# Designing a minibinder for a WbuC-family cupin

The target is a cupin fold metalloprotein of the WbuC family, from a Gammaproteobacteria bacterium.

Target sequence: MRIPAPDRAAGRLSPRCSQASGPGCRLTGCGVKLLSRTLLDELVAKAAASPRARAHHNLHAGPEDPVQRFVVVARANSYFRPHCHAARSELAVIVRGRFDVLTFDAAGRVTARYGVGDGTGAIAYETPPATWHTLVPGPEGGAFLEIKEGPYDPATSSEFAAWAPAEGHAAVPGFLEWLRRAQPGDTPPG

Starting 64-residue minibinder: MEEIKIEGENGRIKSAKVKYSKGTYILKVTYKDDDGKIETITQKIKSLDAVLDYIDYLKSLLSQ

Computed backbone of the complex, before any changes:
């Protein structure tokens, strides 16, 4: 597999499923893929070693897939910068732990807060297009399966909120602490 | 312009480096393709957050 150039030139031919069941199958995308407990445990170890405190695993074959499907394992201190997808919805199924989902208006005022996962009674959430939102991992971290429309283009996939610190910025720890406590009507610090 | 390495050797990724120029991050990723050939891609991305997301995406893509 080669990473596509900035201009998307990848073909749209269907994957060849006839080779998926053979012992000699070598093609990417062959066979049934499992989101297993073993995979999640491996991702927990990767998240522990990551400066971002999280780990990402694609289930789909590549950025041209019309349905992007991936798992993220996040530690409690992982920072998801508030962001928006202008034209696409985002579905997330919580497979381990708990997350709080926050939504915002364009100026950063919190409009809603939802608990999803362990102890919340909700299993999954979906944000409509053009929704400013983020995830806040619970104190024991967690994992989610995300599903959204492809193709994926890193130049256009997300718009990040100007009122929230960029990942890696010195303000992030304080901002993350605010996200953990923020309730509808609250405005961001600073 | 100052180029910062944001990822060293990690599986099939050999390096990922970024520099900021005129409001844009220019990301260069050097990696080993399926044929064992070393390739470099260059991508313009508007935020460091999106750069970091893409690197994590590529790590998974190239490890499979």
């Amino acid at each position: 597999m080669r990473i596509p150039a900035p201009d998307r030139a990848a073909g749209r031919l269907s994957p060849r499923c006839s080779q998926a069941s053979g012992p000699g199958c070598r093609l990417t995308g062959c066979g049934v893929k499992l989101l297993s407990r073993t995979l999640l445990d491996e991702l927990v170890a990767k998240a522990a070693a990551s400066p971002r405190a999280r780990a990402h695993h694609n289930l789909h074959a590549g950025p041209e897939d019309p349905v992007q499907r991936f798992v993220v394992v996040a530690r409690a201190n992982s920072y998801f910068r508030p962001h928006c997808h202008a034209a696409r919805s985002e579905l997330a199924v919580i497979v381990r732990g708990r997350f709080d989902v926050l939504t915002f208006d364009a100026a950063g005022r919190v409009t809603a807060r939802y608990g999803v996962g362990d102890g919340t009674g909700a299993i999954a959430y979906e944000t409509p297009p053009a929704t400013w939102h983020t995830l806040v991992p619970g104190p024991e971290g967690g994992a989610f399966l995300e599903i959204k429309e492809g193709p994926y283009d890193p130049a256009t996939s997300s718009e990040f909120a100007a009122w929230a610190p960029a990942e890696g910025h010195a303000a992030v720890p304080g901002f993350l602490e605010w996200l953990r406590r923020a309730q509808p009507g609250d405005t961001p610090p600073g | 312009m100052e180029e910062i390495k944001i990822e060293g050797e990690n599986g099939r990724i050999k390096s990922a480096k970024v520099k900021y120029s005129k409001g844009t991050y220019i990301l260069k990723v050097t990696y080993k393709d399926d044929d064992g050939k070393i390739e470099t891609i260059t991508q313009k991305i508007k935020s460091l957050d999106a750069v970091l997301d893409y690197i994590d995406y590529l790590k998974s893509l190239l490890s499979q």

The site spans the target's N-terminus, a stretch from Arg52 to Gln68, and loops bearing Arg81, Tyr152, Pro154 and Phe160. All structures and binding outcomes here are computed predictions, not measurements. Each variant makes two swaps in the parent, the best binder so far.

## 1. D49W and A50E

Is D49W with A50E a gain-of-affinity change?

Prediction: No, it greatly reduces affinity. In the parent's helix, Asp49 forms a salt bridge with target Arg81, while Ala50 grazes target Pro154 and Phe160. The variant cannot be placed reliably, so lost charge pairing and crowding are only possible explanations.

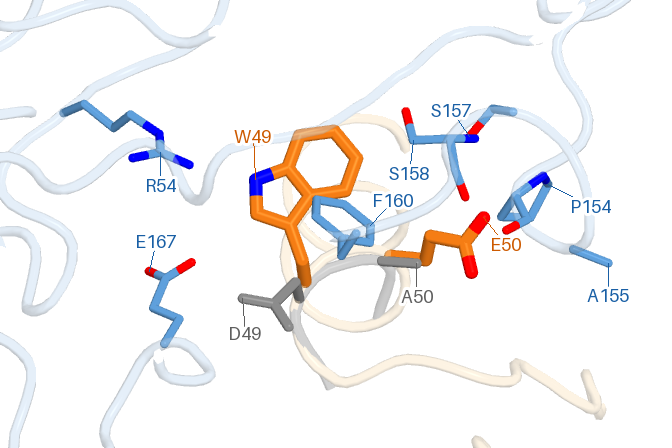
D49W and A50E laid onto the parent's pose near target Pro154, Phe160 and Glu167, with old side chains gray, new ones orange and target residues blue. In every panel, a dashed line is a polar contact in that particular model; some don't hold up in repeat predictions, and the text doesn't count them.

## 2. K44R and Y54K

Does K44R with Y54K raise binding?

Prediction: It doesn't; it lowers it sharply. The parent's strand residue Lys44 only brushes target Ala155, but its helical Tyr54 rests against target Tyr152 and Pro154. No dependable pose emerges, perhaps because lysine cannot replace that ring packing.

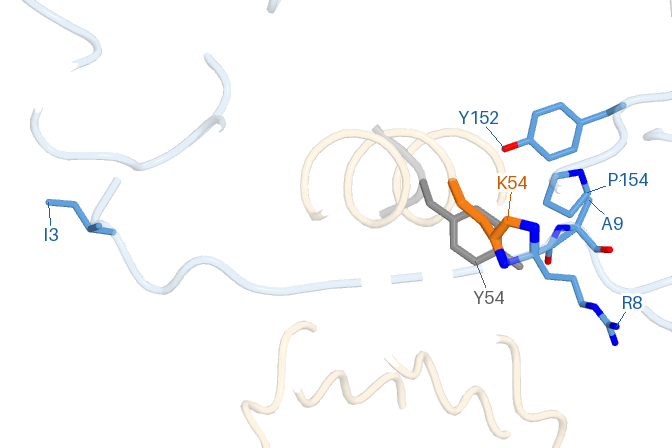
Y54K near target Ile3, Tyr152 and Pro154.

## 3. Q43V and Y54K

Should I prioritize Q43V with Y54K?

Prediction: No; binding falls steeply. Binder Gln43, on a strand, shares target Pro154 with binder Tyr54, and again the variant has no reliable pose. The recurrence of Y54K implicates it, although it is never tested alone.

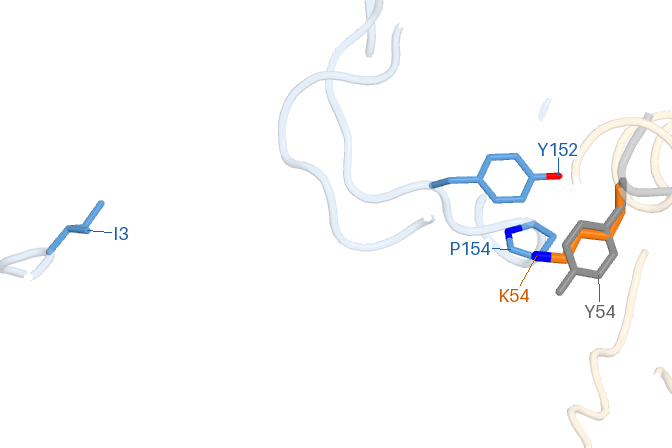
Y54K beside target Tyr152 and Pro154.

## 4. Q43F and L52F

What affinity change is expected for Q43F with L52F?

Prediction: A decrease. Binder position 43 trades target Pro154 for Ile3. On the helix, Phe52 keeps leucine's contacts with target Arg52 and Glu167, so its extra bulk appears to add little.

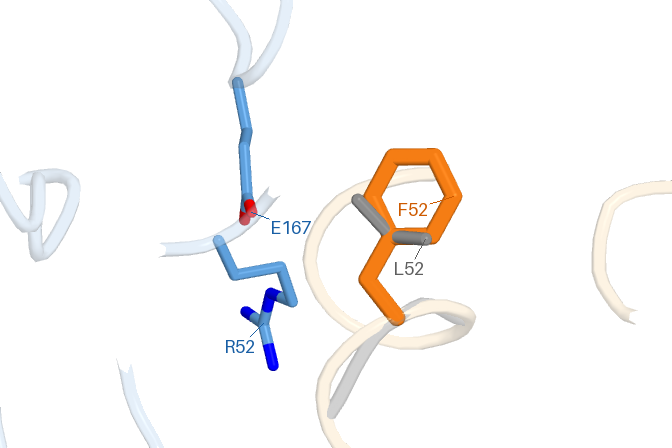
L52F beside target Arg52 and Glu167.

## 5. L48I and L61Y

Is L48I with L61Y a gain-of-affinity change?

Prediction: Yes, affinity improves, and this variant becomes the parent. On the binder's helix, Leu61 lies against target Met1 and Gly62. Tyrosine, offering both a ring and a hydroxyl, covers target Asn58, Ala61 and Gly62 and hydrogen-bonds to His60 and Gly62. Binder Ile48 gains only a glancing contact with target Ala166 and Glu167, though neither swap is isolated.

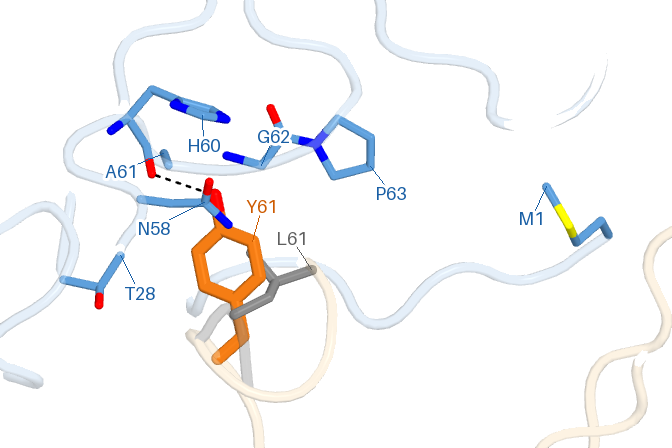
L61Y among target Asn58, His60, Ala61 and Gly62.

## 6. R12Q and Y31F

Does R12Q with Y31F raise binding?

Prediction: It doesn't; it lowers it greatly. Binder loop position 12 has no lasting target contact either way, and strand position 31 loses a faint one with the target's N-terminus. The pose moves and binder Tyr61 loses its hydrogen bonds to target His60, suggesting an indirect effect.

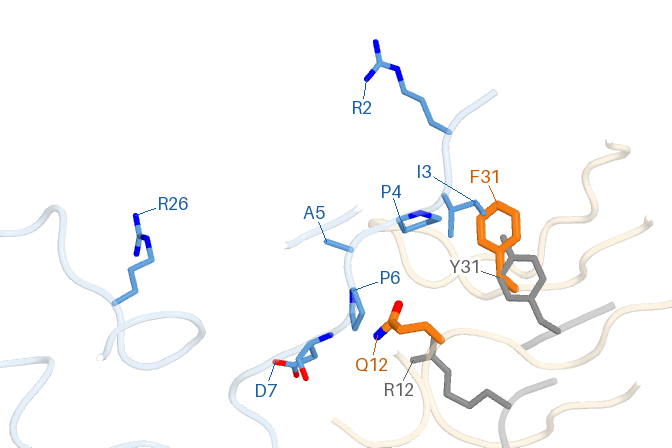
Y31F and R12Q with target Arg2, Ile3 and Pro4.

## 7. K44R and D53N

Should I prioritize K44R with D53N?

Prediction: No particular reason; binding is about unchanged, and the parent stays. Binder position 44 still skims target Ala155. Helix position 53 trades a salt bridge to target Arg52 for a hydrogen bond, a loss perhaps offset by less repulsion from target Glu167.

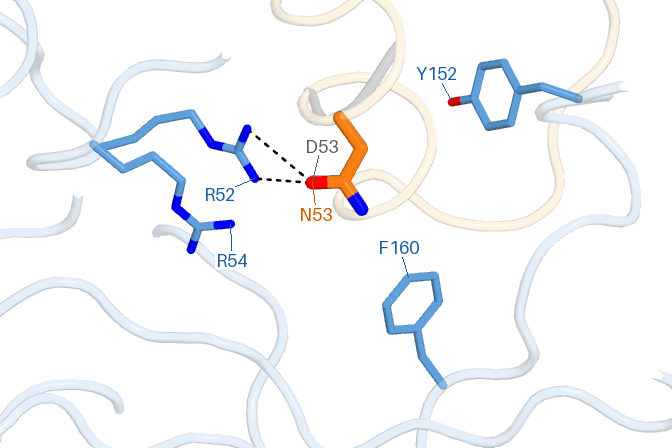
D53N near target Arg52 and Arg54.

## 8. Y61S and S63D

What affinity change is expected for Y61S with S63D?

Prediction: None to speak of, so the parent stays. Binder Ser61 replaces tyrosine's network with a hydrogen bond to target Asn58, and loop position 63 loses a light touch on target Lys46. The ring appears dispensable in this pairing.

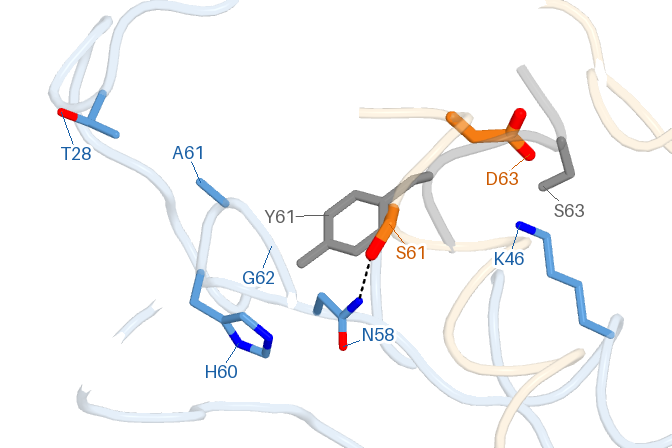
Y61S and S63D with target Lys46, Asn58 and His60.

## 9. R12Q and D53N

Is R12Q with D53N a gain-of-affinity change?

Prediction: No, it reduces affinity sharply. Binder Asn53 again hydrogen-bonds to target Arg52, while binder Tyr61 loses its bonds to target His60. Since variant 7 tolerates D53N, suspicion falls on R12Q, although direct contacts at position 12 offer no explanation.

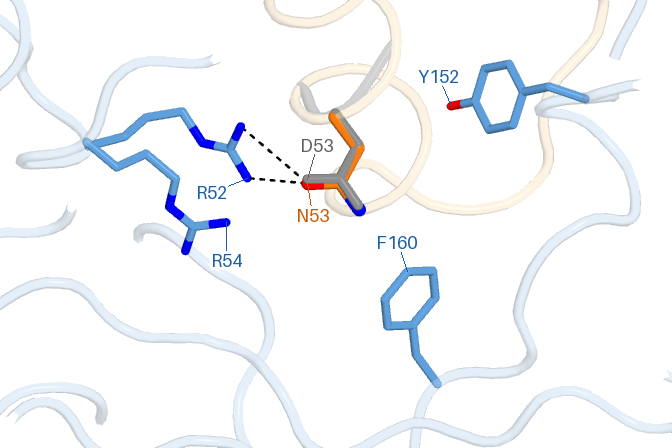
D53N with target Arg52, Arg54 and Tyr152.

## 10. D34E and Y57S

Does D34E with Y57S raise binding?

Prediction: It doesn't; it lowers it. The binder's helical Tyr57 nestles among target Asn58, His60, Pro63 and Tyr152, hydrogen-bonding to His60 and Gln68. Serine bonds only to target Asn58, probably leaving that space underfilled. Binder loop position 34 loses just a marginal contact with target Ala5.

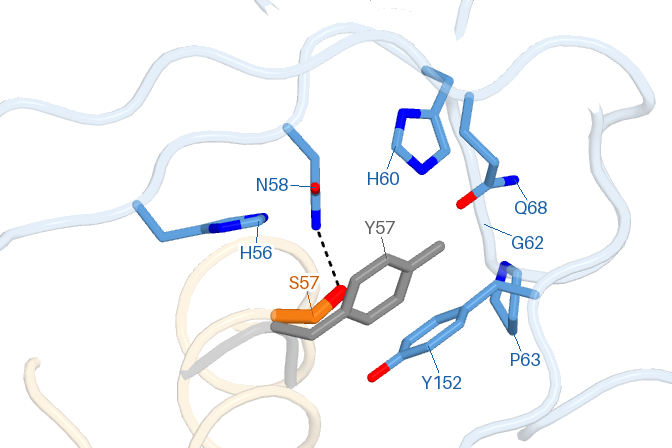
Y57S among target Asn58, His60, Pro63, Gln68 and Tyr152.

## 11. L52E and D53N

Should I prioritize L52E with D53N?

Prediction: No; binding falls a long way. Binder Glu52 keeps leucine's contacts, but Asn53 gives up the salt bridge to target Arg52, and the pose changes. Given variant 7, the likelier cause is placing an acid against target Glu167.

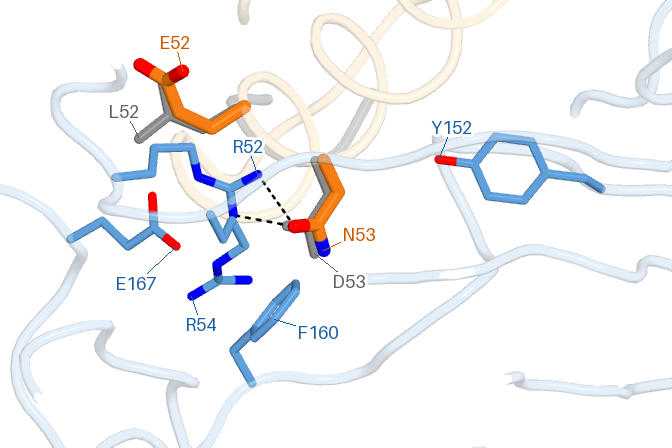
L52E and D53N near target Arg52, Arg54 and Glu167.

## 12. I41K and I48T

What affinity change is expected for I41K with I48T?

Prediction: A large decrease. The parent's strand residue Ile41 leans on target Met1 and Arg2. The binder shifts, and neither new side chain holds a target contact. Lysine may be a poor match for that hydrophobic, positively charged segment.

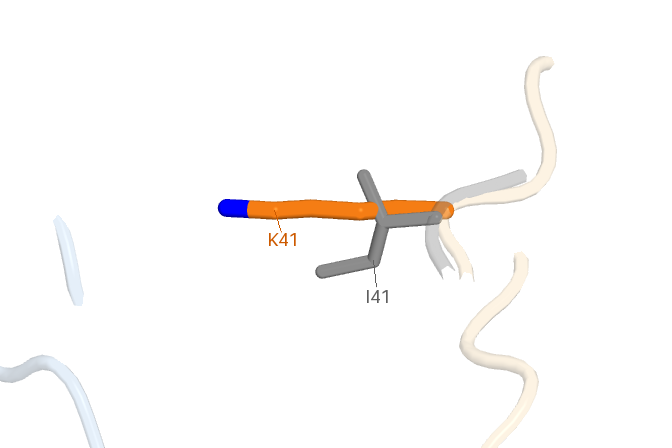
I41K with the parent laid onto the new pose and no target residue close enough to draw.

## 13. Q43I and L62S

Is Q43I with L62S a gain-of-affinity change?

Prediction: No, it reduces affinity. Binder Ile43 still meets target Pro154 but lacks glutamine's hydrogen bond to Asp153. Shortening binder Leu62, on the helix, removes packing with target Pro4, and the pose moves. Either loss could matter.

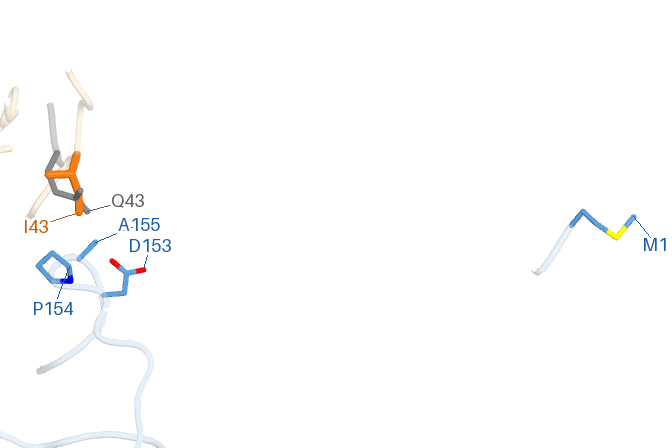
Q43I beside target Asp153 and Pro154.

## 14. S60A and Y61L

Does S60A with Y61L raise binding?

Prediction: It doesn't; it lowers it. Binder Ala60 touches target His56 but lacks serine's hydrogen bond to the Asn58 backbone. Binder Leu61 returns to target Met1, abandoning tyrosine's hydrogen bonds. Together with variant 8, this suggests that hydroxyl groups suit this end of the helix.

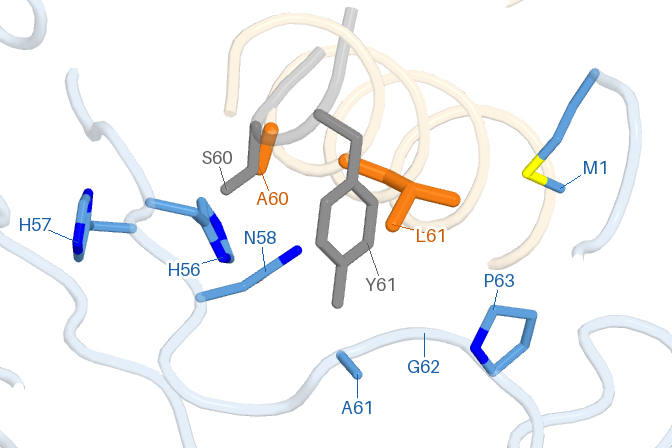
S60A and Y61L with target Met1, His56 and Asn58.

## 15. I26T and Y57V

Should I prioritize I26T with Y57V?

Prediction: No; binding falls. In a shifted pose, binder Val57 reaches target His56 and Tyr152 but misses His60, Pro63 and Gln68, plausibly because it is short and nonpolar. Binder strand position 26 makes no sustained target contact, so any effect there is probably indirect.

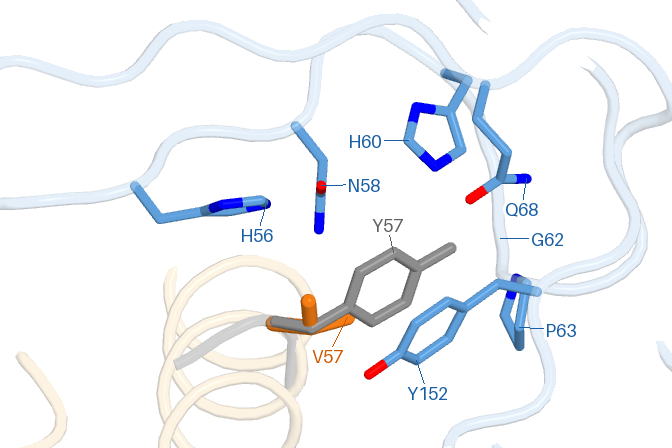
Y57V among target His56, His60, Gln68 and Tyr152.

## 16. I45E and I48P

What affinity change is expected for I45E with I48P?

Prediction: A large decrease. Binder strand position 45 exchanges packing against target Pro154 for a hydrogen bond to Tyr152. The pose moves, and binder Tyr54 also leaves target Pro154. Charge may suit this patch poorly, and the new proline may disturb the helix.

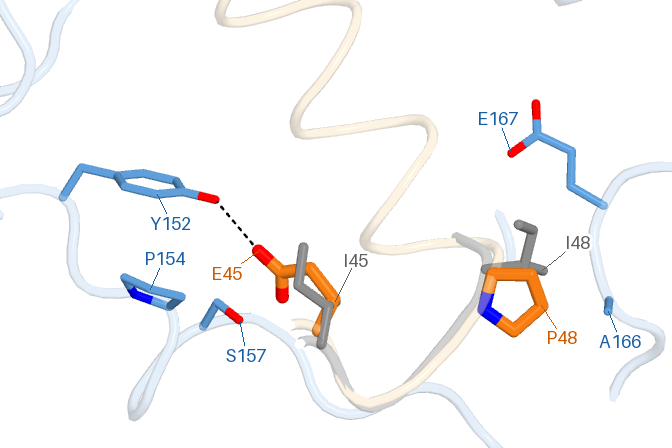
I45E and I48P near target Tyr152, Pro154 and Glu167.

## 17. S47Y and I55V

Is S47Y with I55V a gain-of-affinity change?

Prediction: Yes, affinity improves, and both swaps are kept. The binder's loop residue Ser47 scarcely reaches target Phe160. In an adjusted pose, tyrosine lies against target Glu159 and Phe160 and hydrogen-bonds to Glu159. That added surface may explain the gain, though I55V, on the helix and without a stable target contact, could contribute.

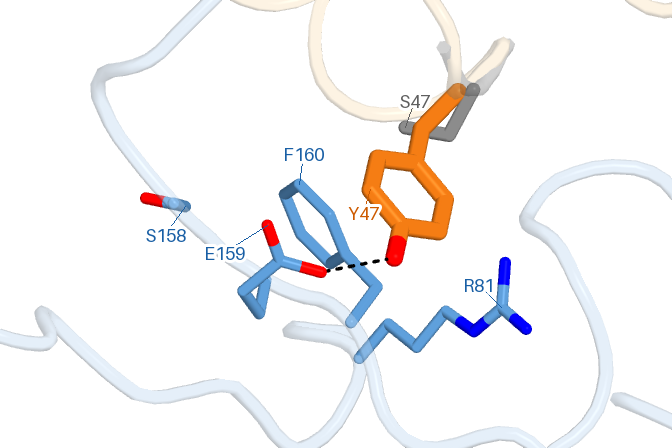
S47Y beside target Glu159 and Phe160.

## What does this target want from a binder?

Variant 17 is the best overall. It carries S47Y, L48I, I55V and L61Y, and is predicted to bind far better than the start.

Final sequence: MEEIKIEGENGRIKSAKVKYSKGTYILKVTYKDDDGKIETITQKIKYIDAVLDYVDYLKSYLSQ

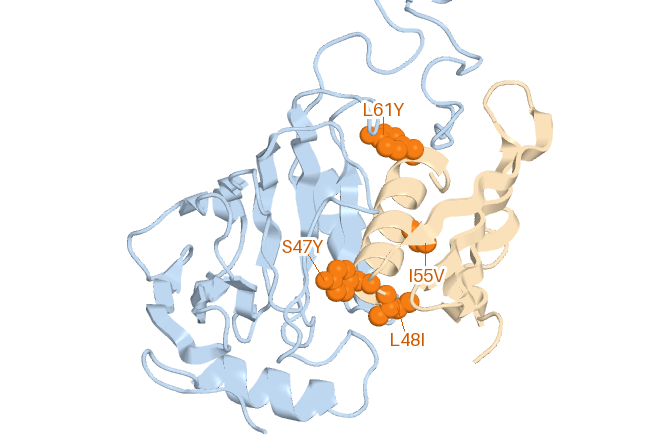
The final complex, with the target pale blue, the binder pale orange and side chains that differ from the start as orange spheres.

The predictions favor binder tyrosines at 54, against target Tyr152 and Pro154; at 57, reaching target His60 and Gln68; and at 47, against target Glu159 and Phe160. They also favor hydrogen-bonding side chains at binder positions 60 and 61, with tyrosine or serine serving at 61, and hydrophobic ones at 41, 45 and 52. Because the swaps come in pairs, these preferences are inferences.

In the final model, binder acids pair with target arginines: Asp33 and Glu39 with Arg2, Asp49 with Arg81, and Asp53 and Asp56 with Arg52. Binder Arg12, which there hydrogen-bonds to the target's Met1 backbone, also looks worth keeping.

The predictions disfavor variants that shrink binder Tyr57, add charge at 41, 45, 52 or 54, put proline at 48, or replace Asp49 and Ala50 with bulkier residues.